Side-chain changes in a minibinder designed against a DUF982 domain-containing protein

The target was a DUF982 domain-containing protein from Phyllobacteriaceae.

Target sequence: MNSKHKLPATLVLCAGHPTKFYLVSTIDDAADFLFIHWTGNDSIRWLDAMNQCALAAAGTVSVESATSTFVAAIRAAGMRVDPAVLM

Starting binder sequence: EEEEEEEEEEEEEEEELKRKIKKLIKKLRKMFAADGDDAARFAARFLDIAEEYVDGGVPGERSDERINRLKLYLAFLEYLLAREKEKMKQ

Backbone model:
Amino acid sequence: MNSKHKLPATLVLCAGHPTKFYLVSTIDDAADFLFIHWTGNDSIRWLDAMNQCALAAAGTVSVESATSTFVAAIRAAGMRVDPAVLM
Amino acid sequence: EEEEEEEEEEEEEEEELKRKIKKLIKKLRKMFAADGDDAARFAARFLDIAEEYVDGGVPGERSDERINRLKLYLAFLEYLLAREKEKMKQ
């Protein structure tokens, strides 16, 4: 349904204890992860990433910019994020 | 005792955060109902997720984890409200 705003590459996030893997393919996936699965302490970076996702969904900022902000927030929170393994 | 007093303070803070979030959800739903653009539709889904979380929570979640998530949700909802108000000035 919401295949709109695909990321340049699907991301694999490693988060949690025990470690779980999450696939993030779209802006909606990124926002869902931030909203549902975030455990970081940096509320400013979280909010910036959520806001960028909302702006990208509205077409006001690029998906690339929102993705960069999302990845920065994830990494700053101590989580690993990498492009998905190619088939 | 100190741990017990801290838990009581956390419960009070949690209930205040939940009350603020519920008020914002109601207000934002009314504003988004009048505004049918893609940004409003994107945001509206998270209103549902936030309300479900406030009403049900997550079993086994610690109070500090719950308060942190409620604070994040409140910050996002306040941002959405500010953005909608700014949009209406134009």

All structures and binding effects described here were computed, and none was measured.

In round 1, the interface after the binder changes F46R/N68H was predicted to be much less stable than that of the starting design. Binder F46 had rested against target A31, F35 and M50. The binder now docked differently, with R46 touching target F35 and W46, hydrogen bonding to the F35 backbone and forming a salt bridge with target D42. Binder position 68 moved from grazing target G40 to grazing I44 and D48. The starting design remained the running best.

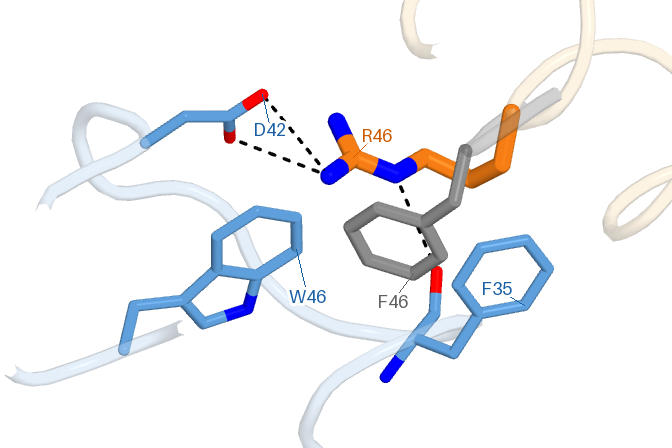
F46R near target F35, D42 and W46, with the old binder laid onto the new pose, the old side chain in gray, the new one in orange and target residues in blue. These views use one predicted model apiece and draw its polar contacts as dashes; the discussion ignores those that don't recur across predictions.

In round 2, E8A/L72E was expected to weaken binding greatly, and no reliable binding arrangement emerged. Binder E8, in the first helix, had made no consistent contact, whereas L72, in the third, had lain against target W38, S43 and W46. Placing a carboxylate on this largely aromatic surface was the likelier cost.

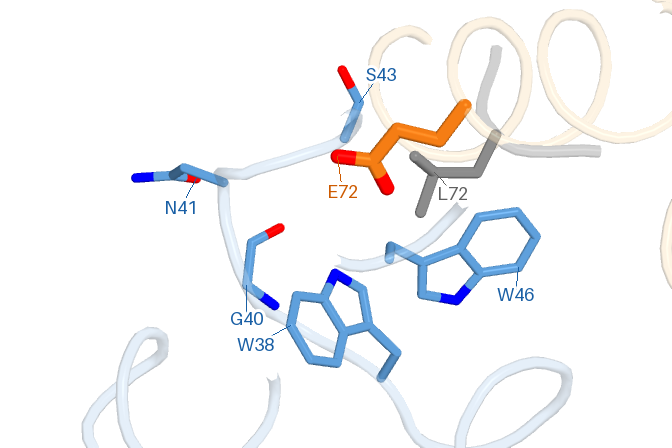
L72E, laid onto the earlier pose, with target W38, G40, N41, S43 and W46.

In round 3, R45H/L72I made for a far worse predicted binder. R45, in the binder's second helix, had formed salt bridges with target D28 and D32, but the shorter, mostly neutral histidine managed only a hydrogen bond to D32. Binder I72 still met target W38 and W46 but lost S43. Either loss could have mattered.

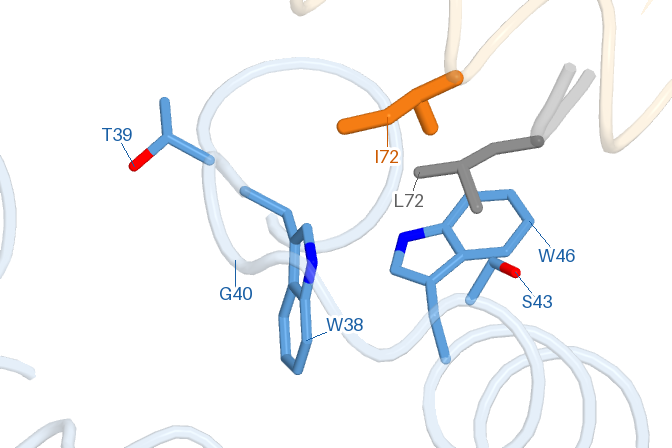
L72I with target W38, T39, G40, S43 and W46.

For Y73H/R83I in round 4, the takeaway was that modelled binding deteriorated sharply. Like the tyrosine, binder H73 leaned on target F35 and hydrogen bonded to its backbone. Binder R83 had only brushed target A54 and L55, and I83 brushed L55 alone. These small differences did not explain so large a decline.

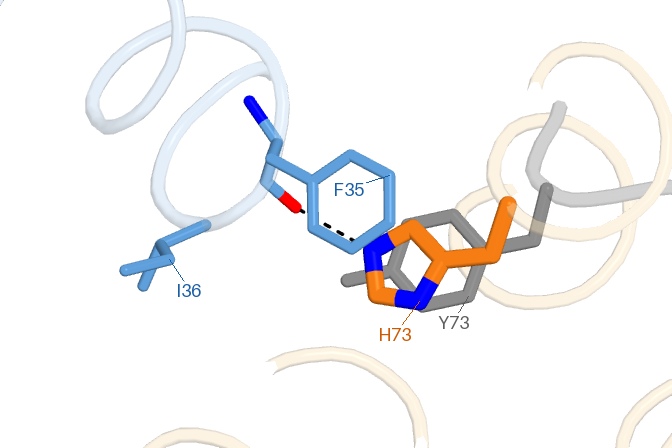
Y73H beside target F35 and I36.

In round 5, the modelled interface after F42Y/Y73V was plausibly far less stable, and the binder could not be placed with confidence. Binder F42 had occupied a patch of small target residues, A31, C53, A54 and A57, where an added hydroxyl may have been hard to accommodate. Valine at binder position 73 also lacked the group that had hydrogen bonded to the backbone of target F35.

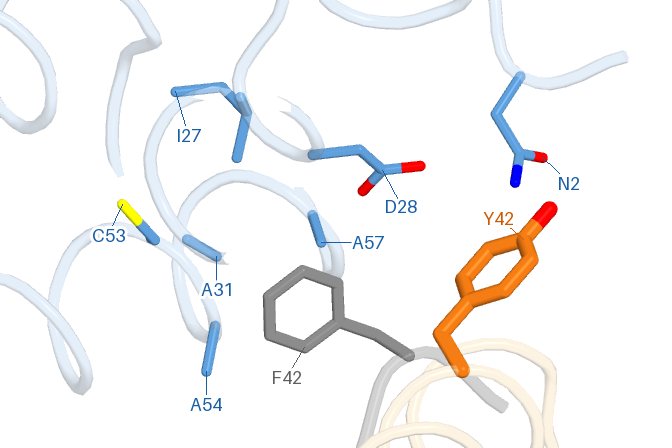
F42Y, laid onto the earlier pose, with target N2, I27, D28, A31, C53, A54 and A57.

In round 6, F46R/R83W was expected to improve binding. Binder R46 retained the phenylalanine's contact with target A31 and F35, gave up M50, and added a hydrogen bond to the A31 backbone and a salt bridge and packing with D32. Arginine seemed suited to this border between nonpolar and acidic surface, having a hydrocarbon stem and a charged tip. Binder W83 settled against target A54 and A58.

Elsewhere, binder D38 gained a hydrogen bond to target H5, binder F42 reached target I27 and binder R45 lay against target D28, while binder A50 left target F35. Since F46R had fared poorly alongside N68H, its effect appeared to depend on its partner, and neither change could be credited alone. This variant became the running best.

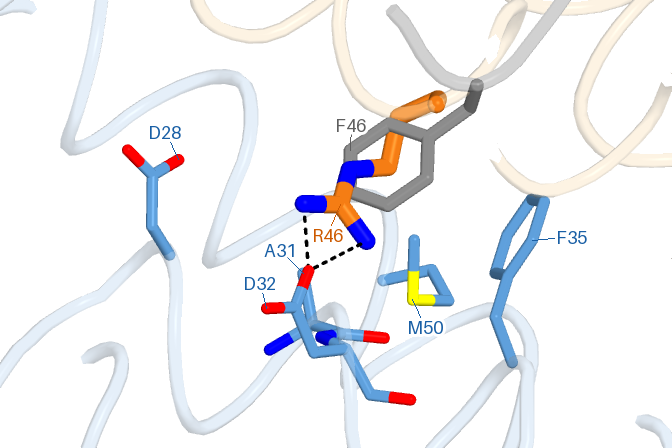
F46R with target D28, A31, D32, F35 and M50.

In round 7, F42I/R46E made for a much poorer predicted binder than the new running best, with no dependable docking. Glutamate at binder position 46 would have faced target D32 with like charge, probably replacing attraction with repulsion. Isoleucine at binder position 42 also removed the flat ring that had spanned target I27, A31, C53, A54 and A57.

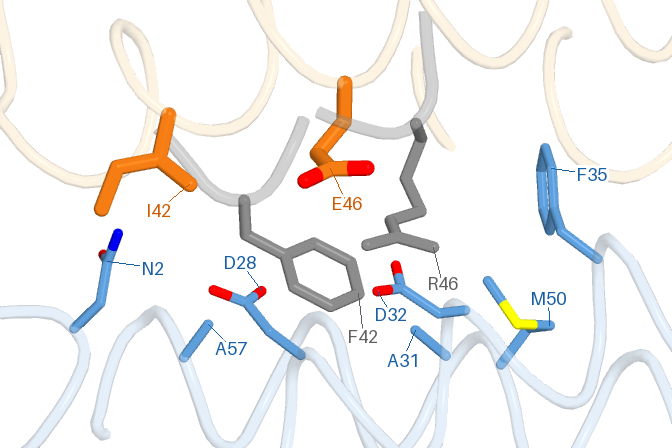
R46E and F42I, laid onto the earlier pose, with target N2, D28, A31, D32, F35, M50 and A57.

The takeaway for F42L/I49A in round 8 was a steep fall in predicted binding, again without a trustworthy placement. Both changes shrank nonpolar side chains on the binder's second helix. Leucine may have underfilled the site of binder F42, and alanine was probably too short to replace binder I49 against target D32, F35 and I36.

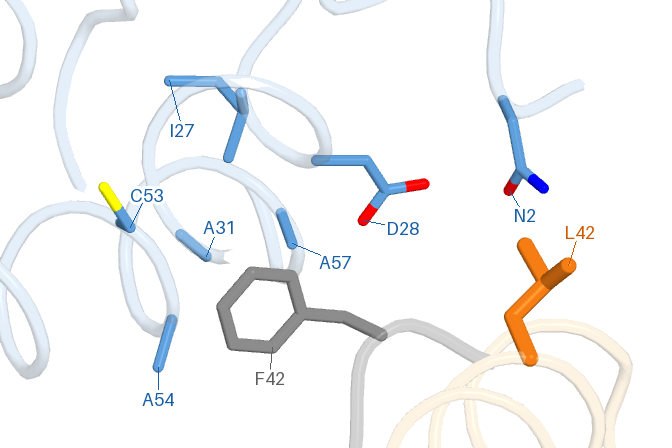
F42L, laid onto the earlier pose, with target N2, I27, D28, A31, C53, A54 and A57.

In round 9, the computed interface after Y53W/L72F was plausibly less stable. Binder F72 added target W38 and N41 to the leucine's contacts with S43 and W46. However, binder Y53 had rested on target I36, and the tryptophan only skimmed F35 and I36. Binder R46 gained target M50, and binder R45 lost its packing on target D28. The broader contact at position 72 was thus not enough to make the pair favorable.

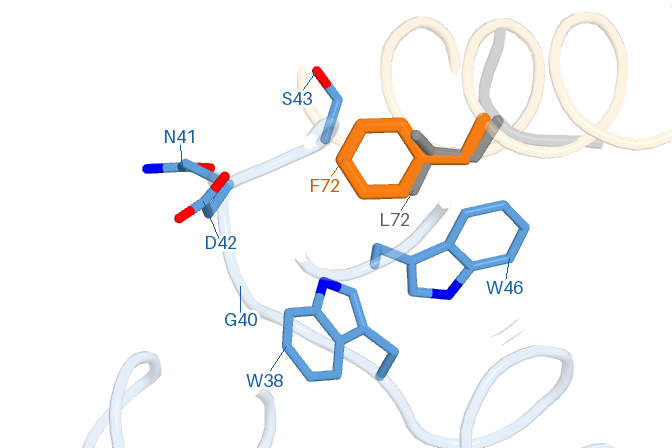
L72F with target W38, G40, N41, D42, S43 and W46.

In round 10, I67V/L72E was expected to weaken binding severely and gave no convincing complex. Binder I67 had not consistently touched the target. The result echoed round 2 with a different partner change, strengthening the inference that glutamate at binder position 72 was poorly suited to the surface around target S43 and W46.

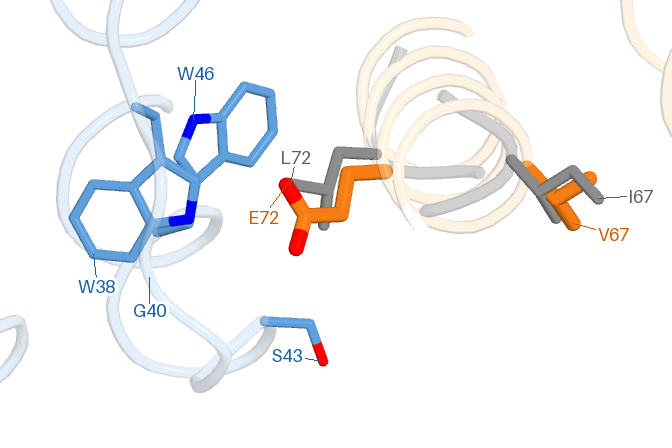
L72E and I67V, laid onto the earlier pose, with target W38, G40, S43 and W46.

In round 11, D38Y/Y73R made for a far weaker binder in the predictions. Binder D38 had formed a salt bridge with target K4 and a hydrogen bond to H5. Tyrosine gave these up, lying against target H5, D28 and A57 and hydrogen bonding to D28, while binder R73 preserved the interactions with target F35. Binder F42 gained packing on target D28 as binder R45 lost it, and binder R46 lost its hydrogen bond to target A31 and its packing on D32. Disturbance of this polar network may have contributed.

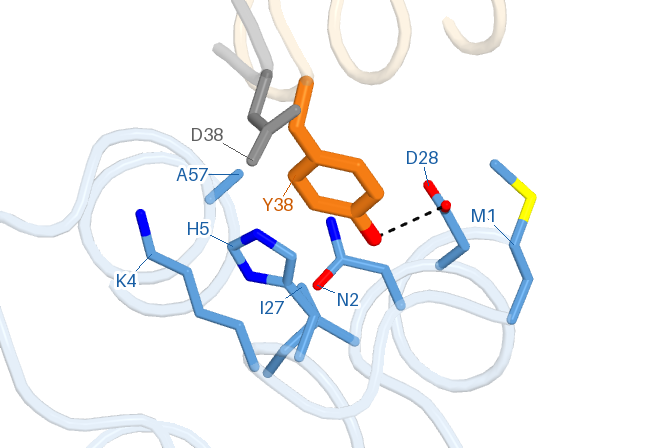
D38Y with target M1, N2, K4, H5, I27, D28 and A57.

For F42W/R45F in round 12, the takeaway was that computed binding deteriorated greatly. Binder W42 covered target A31, C53, A54 and A57 and hydrogen bonded to D28, but lost I27. Binder F45 hardly reached target D32 and could not replace the arginine's salt bridge. The hydrogen bonds from binder D38 to target H5 and from binder R46 to target A31 also disappeared, as did R46's packing on D32.

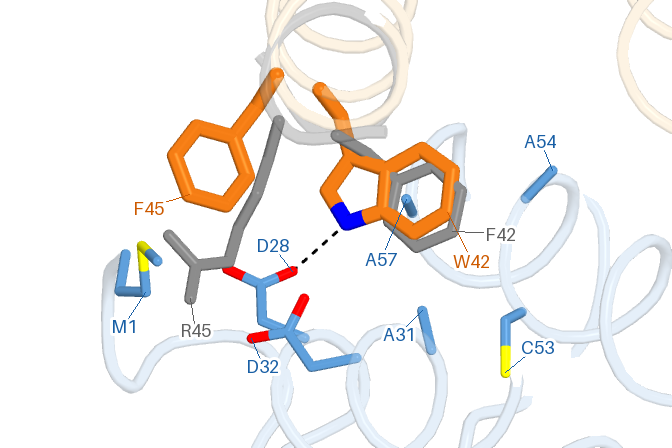
F42W and R45F with target M1, D28, A31, D32, C53, A54 and A57.

In round 13, the predicted interface after R46K/F76L was much less stable, and its geometry was uncertain. Lysine kept the charge at binder position 46 but offered fewer ways to hydrogen bond. Binder F76 had sat amid target F35, W46, L47, M50 and A54, a broad hydrophobic surface that leucine probably could not cover as well.

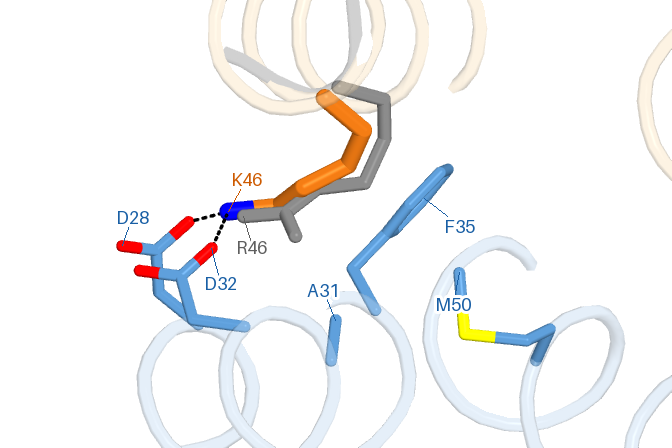
R46K with target D28, A31, D32, F35 and M50.

In round 14, R46M/F76T was expected to weaken binding substantially, and the binder found no well-defined position. Methionine at binder position 46 could not form the salt bridge with target D32, and threonine at binder position 76 put a small, polar group where a ring had met nonpolar residues. As in round 13, the two effects could not be separated.

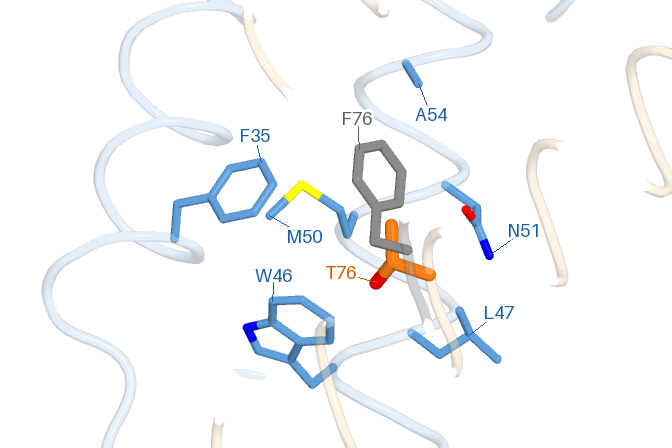
F76T with target F35, W46, L47, M50, N51 and A54.

In round 15, R41H/F42W made for a far worse modelled binder. Binder position 41 had no regular target contact before or after, and W42 again traded target I27 for a hydrogen bond to D28. Binder D38 and R46 again lost their hydrogen bonds to target H5 and A31, and binder R45 no longer lay against target D28. The resemblance to round 12 suggested that the larger ring displaced its neighbors.

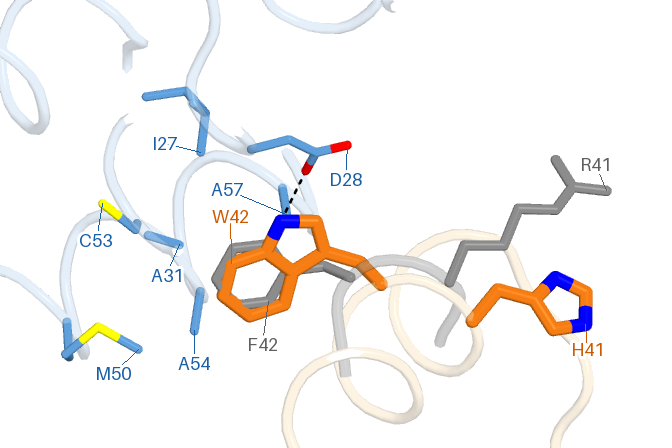
F42W and R41H with target I27, D28, A31, M50, C53, A54 and A57.

The takeaway for L77F/Y79I in round 16 was that predicted binding improved. Binder L77 had made no lasting contact, but F77 reached target F35. Binder I79 kept the tyrosine's contact with target N51 and added L47. Binder R46 gained target M50 and binder W83 gained target N51, while binder R45 lost packing on target D28, and R46 lost its A31 hydrogen bond and D32 packing. Wider nonpolar coverage by the third helix plausibly outweighed these losses, though neither change was tested alone. Both were carried into the running best.

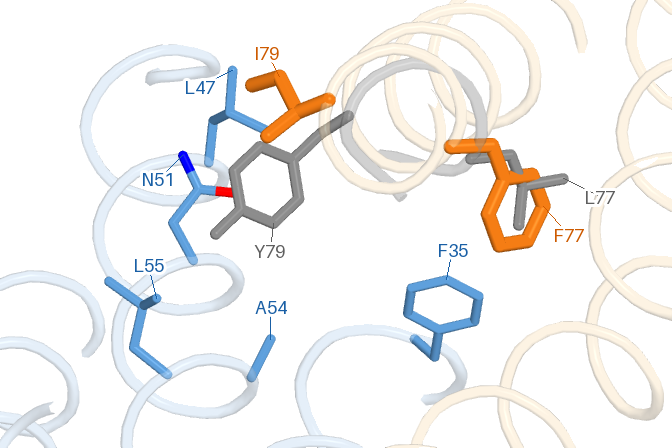
Y79I and L77F with target F35, L47, N51, A54 and L55.

In round 17, the modelled interface after I49R/L72E was plausibly far less stable, with no credible docked arrangement. Both changes put charges in place of nonpolar binder residues, I49 against target F35 and I36, and L72 against target S43 and W46. Because L72E had accompanied similar results twice before, the round said little about I49R itself.

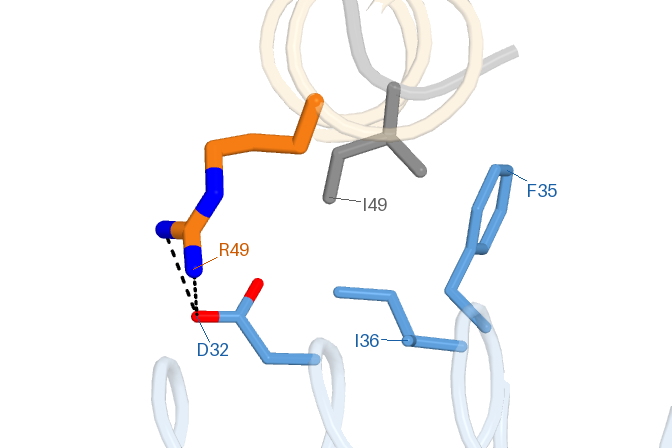
I49R with target D32, F35 and I36.

The best design overall was that of round 16, carrying F46R/L77F/Y79I/R83W. It was predicted to bind far better than the starting design, and its interface was modelled with confidence.

Final binder sequence: EEEEEEEEEEEEEEEELKRKIKKLIKKLRKMFAADGDDAARFAARRLDIAEEYVDGGVPGERSDERINRLKLYLAFFEILLAWEKEKMKQ

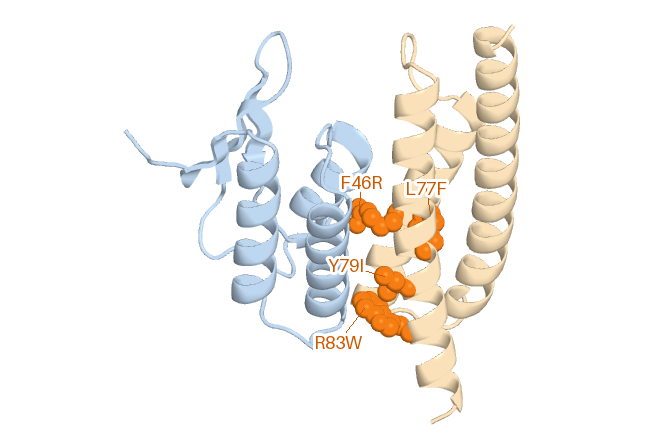
The final complex, with the target in pale blue, the binder in pale orange and side chains that differ from the start as orange spheres.

Taken together, the predictions favored a hydrophobic center on the binder's second and third helices. Phenylalanine at binder position 42 fitted target I27, A31, C53, A54 and A57, and phenylalanine at 76 covered target F35, W46, L47, M50 and A54. Binder I49, Y73 and F77 gathered around target F35, with Y73 also hydrogen bonding to its backbone. Binder L72 met target S43 and W46, while binder I79 and W83 extended the coverage over target L47, N51 and L55. At the polar edge, the predictions favored arginines at binder positions 45 and 46, facing target D28 and D32, and aspartate at 38, near target H5.

They disfavored glutamate at binder position 72, any tested substitute for F42, smaller residues at 76, and replacement of D38, R45, R46, I49 or Y73. Because every change was made as part of a pair, these preferences remained inferences, best supported where the same position gave similar results with different partners.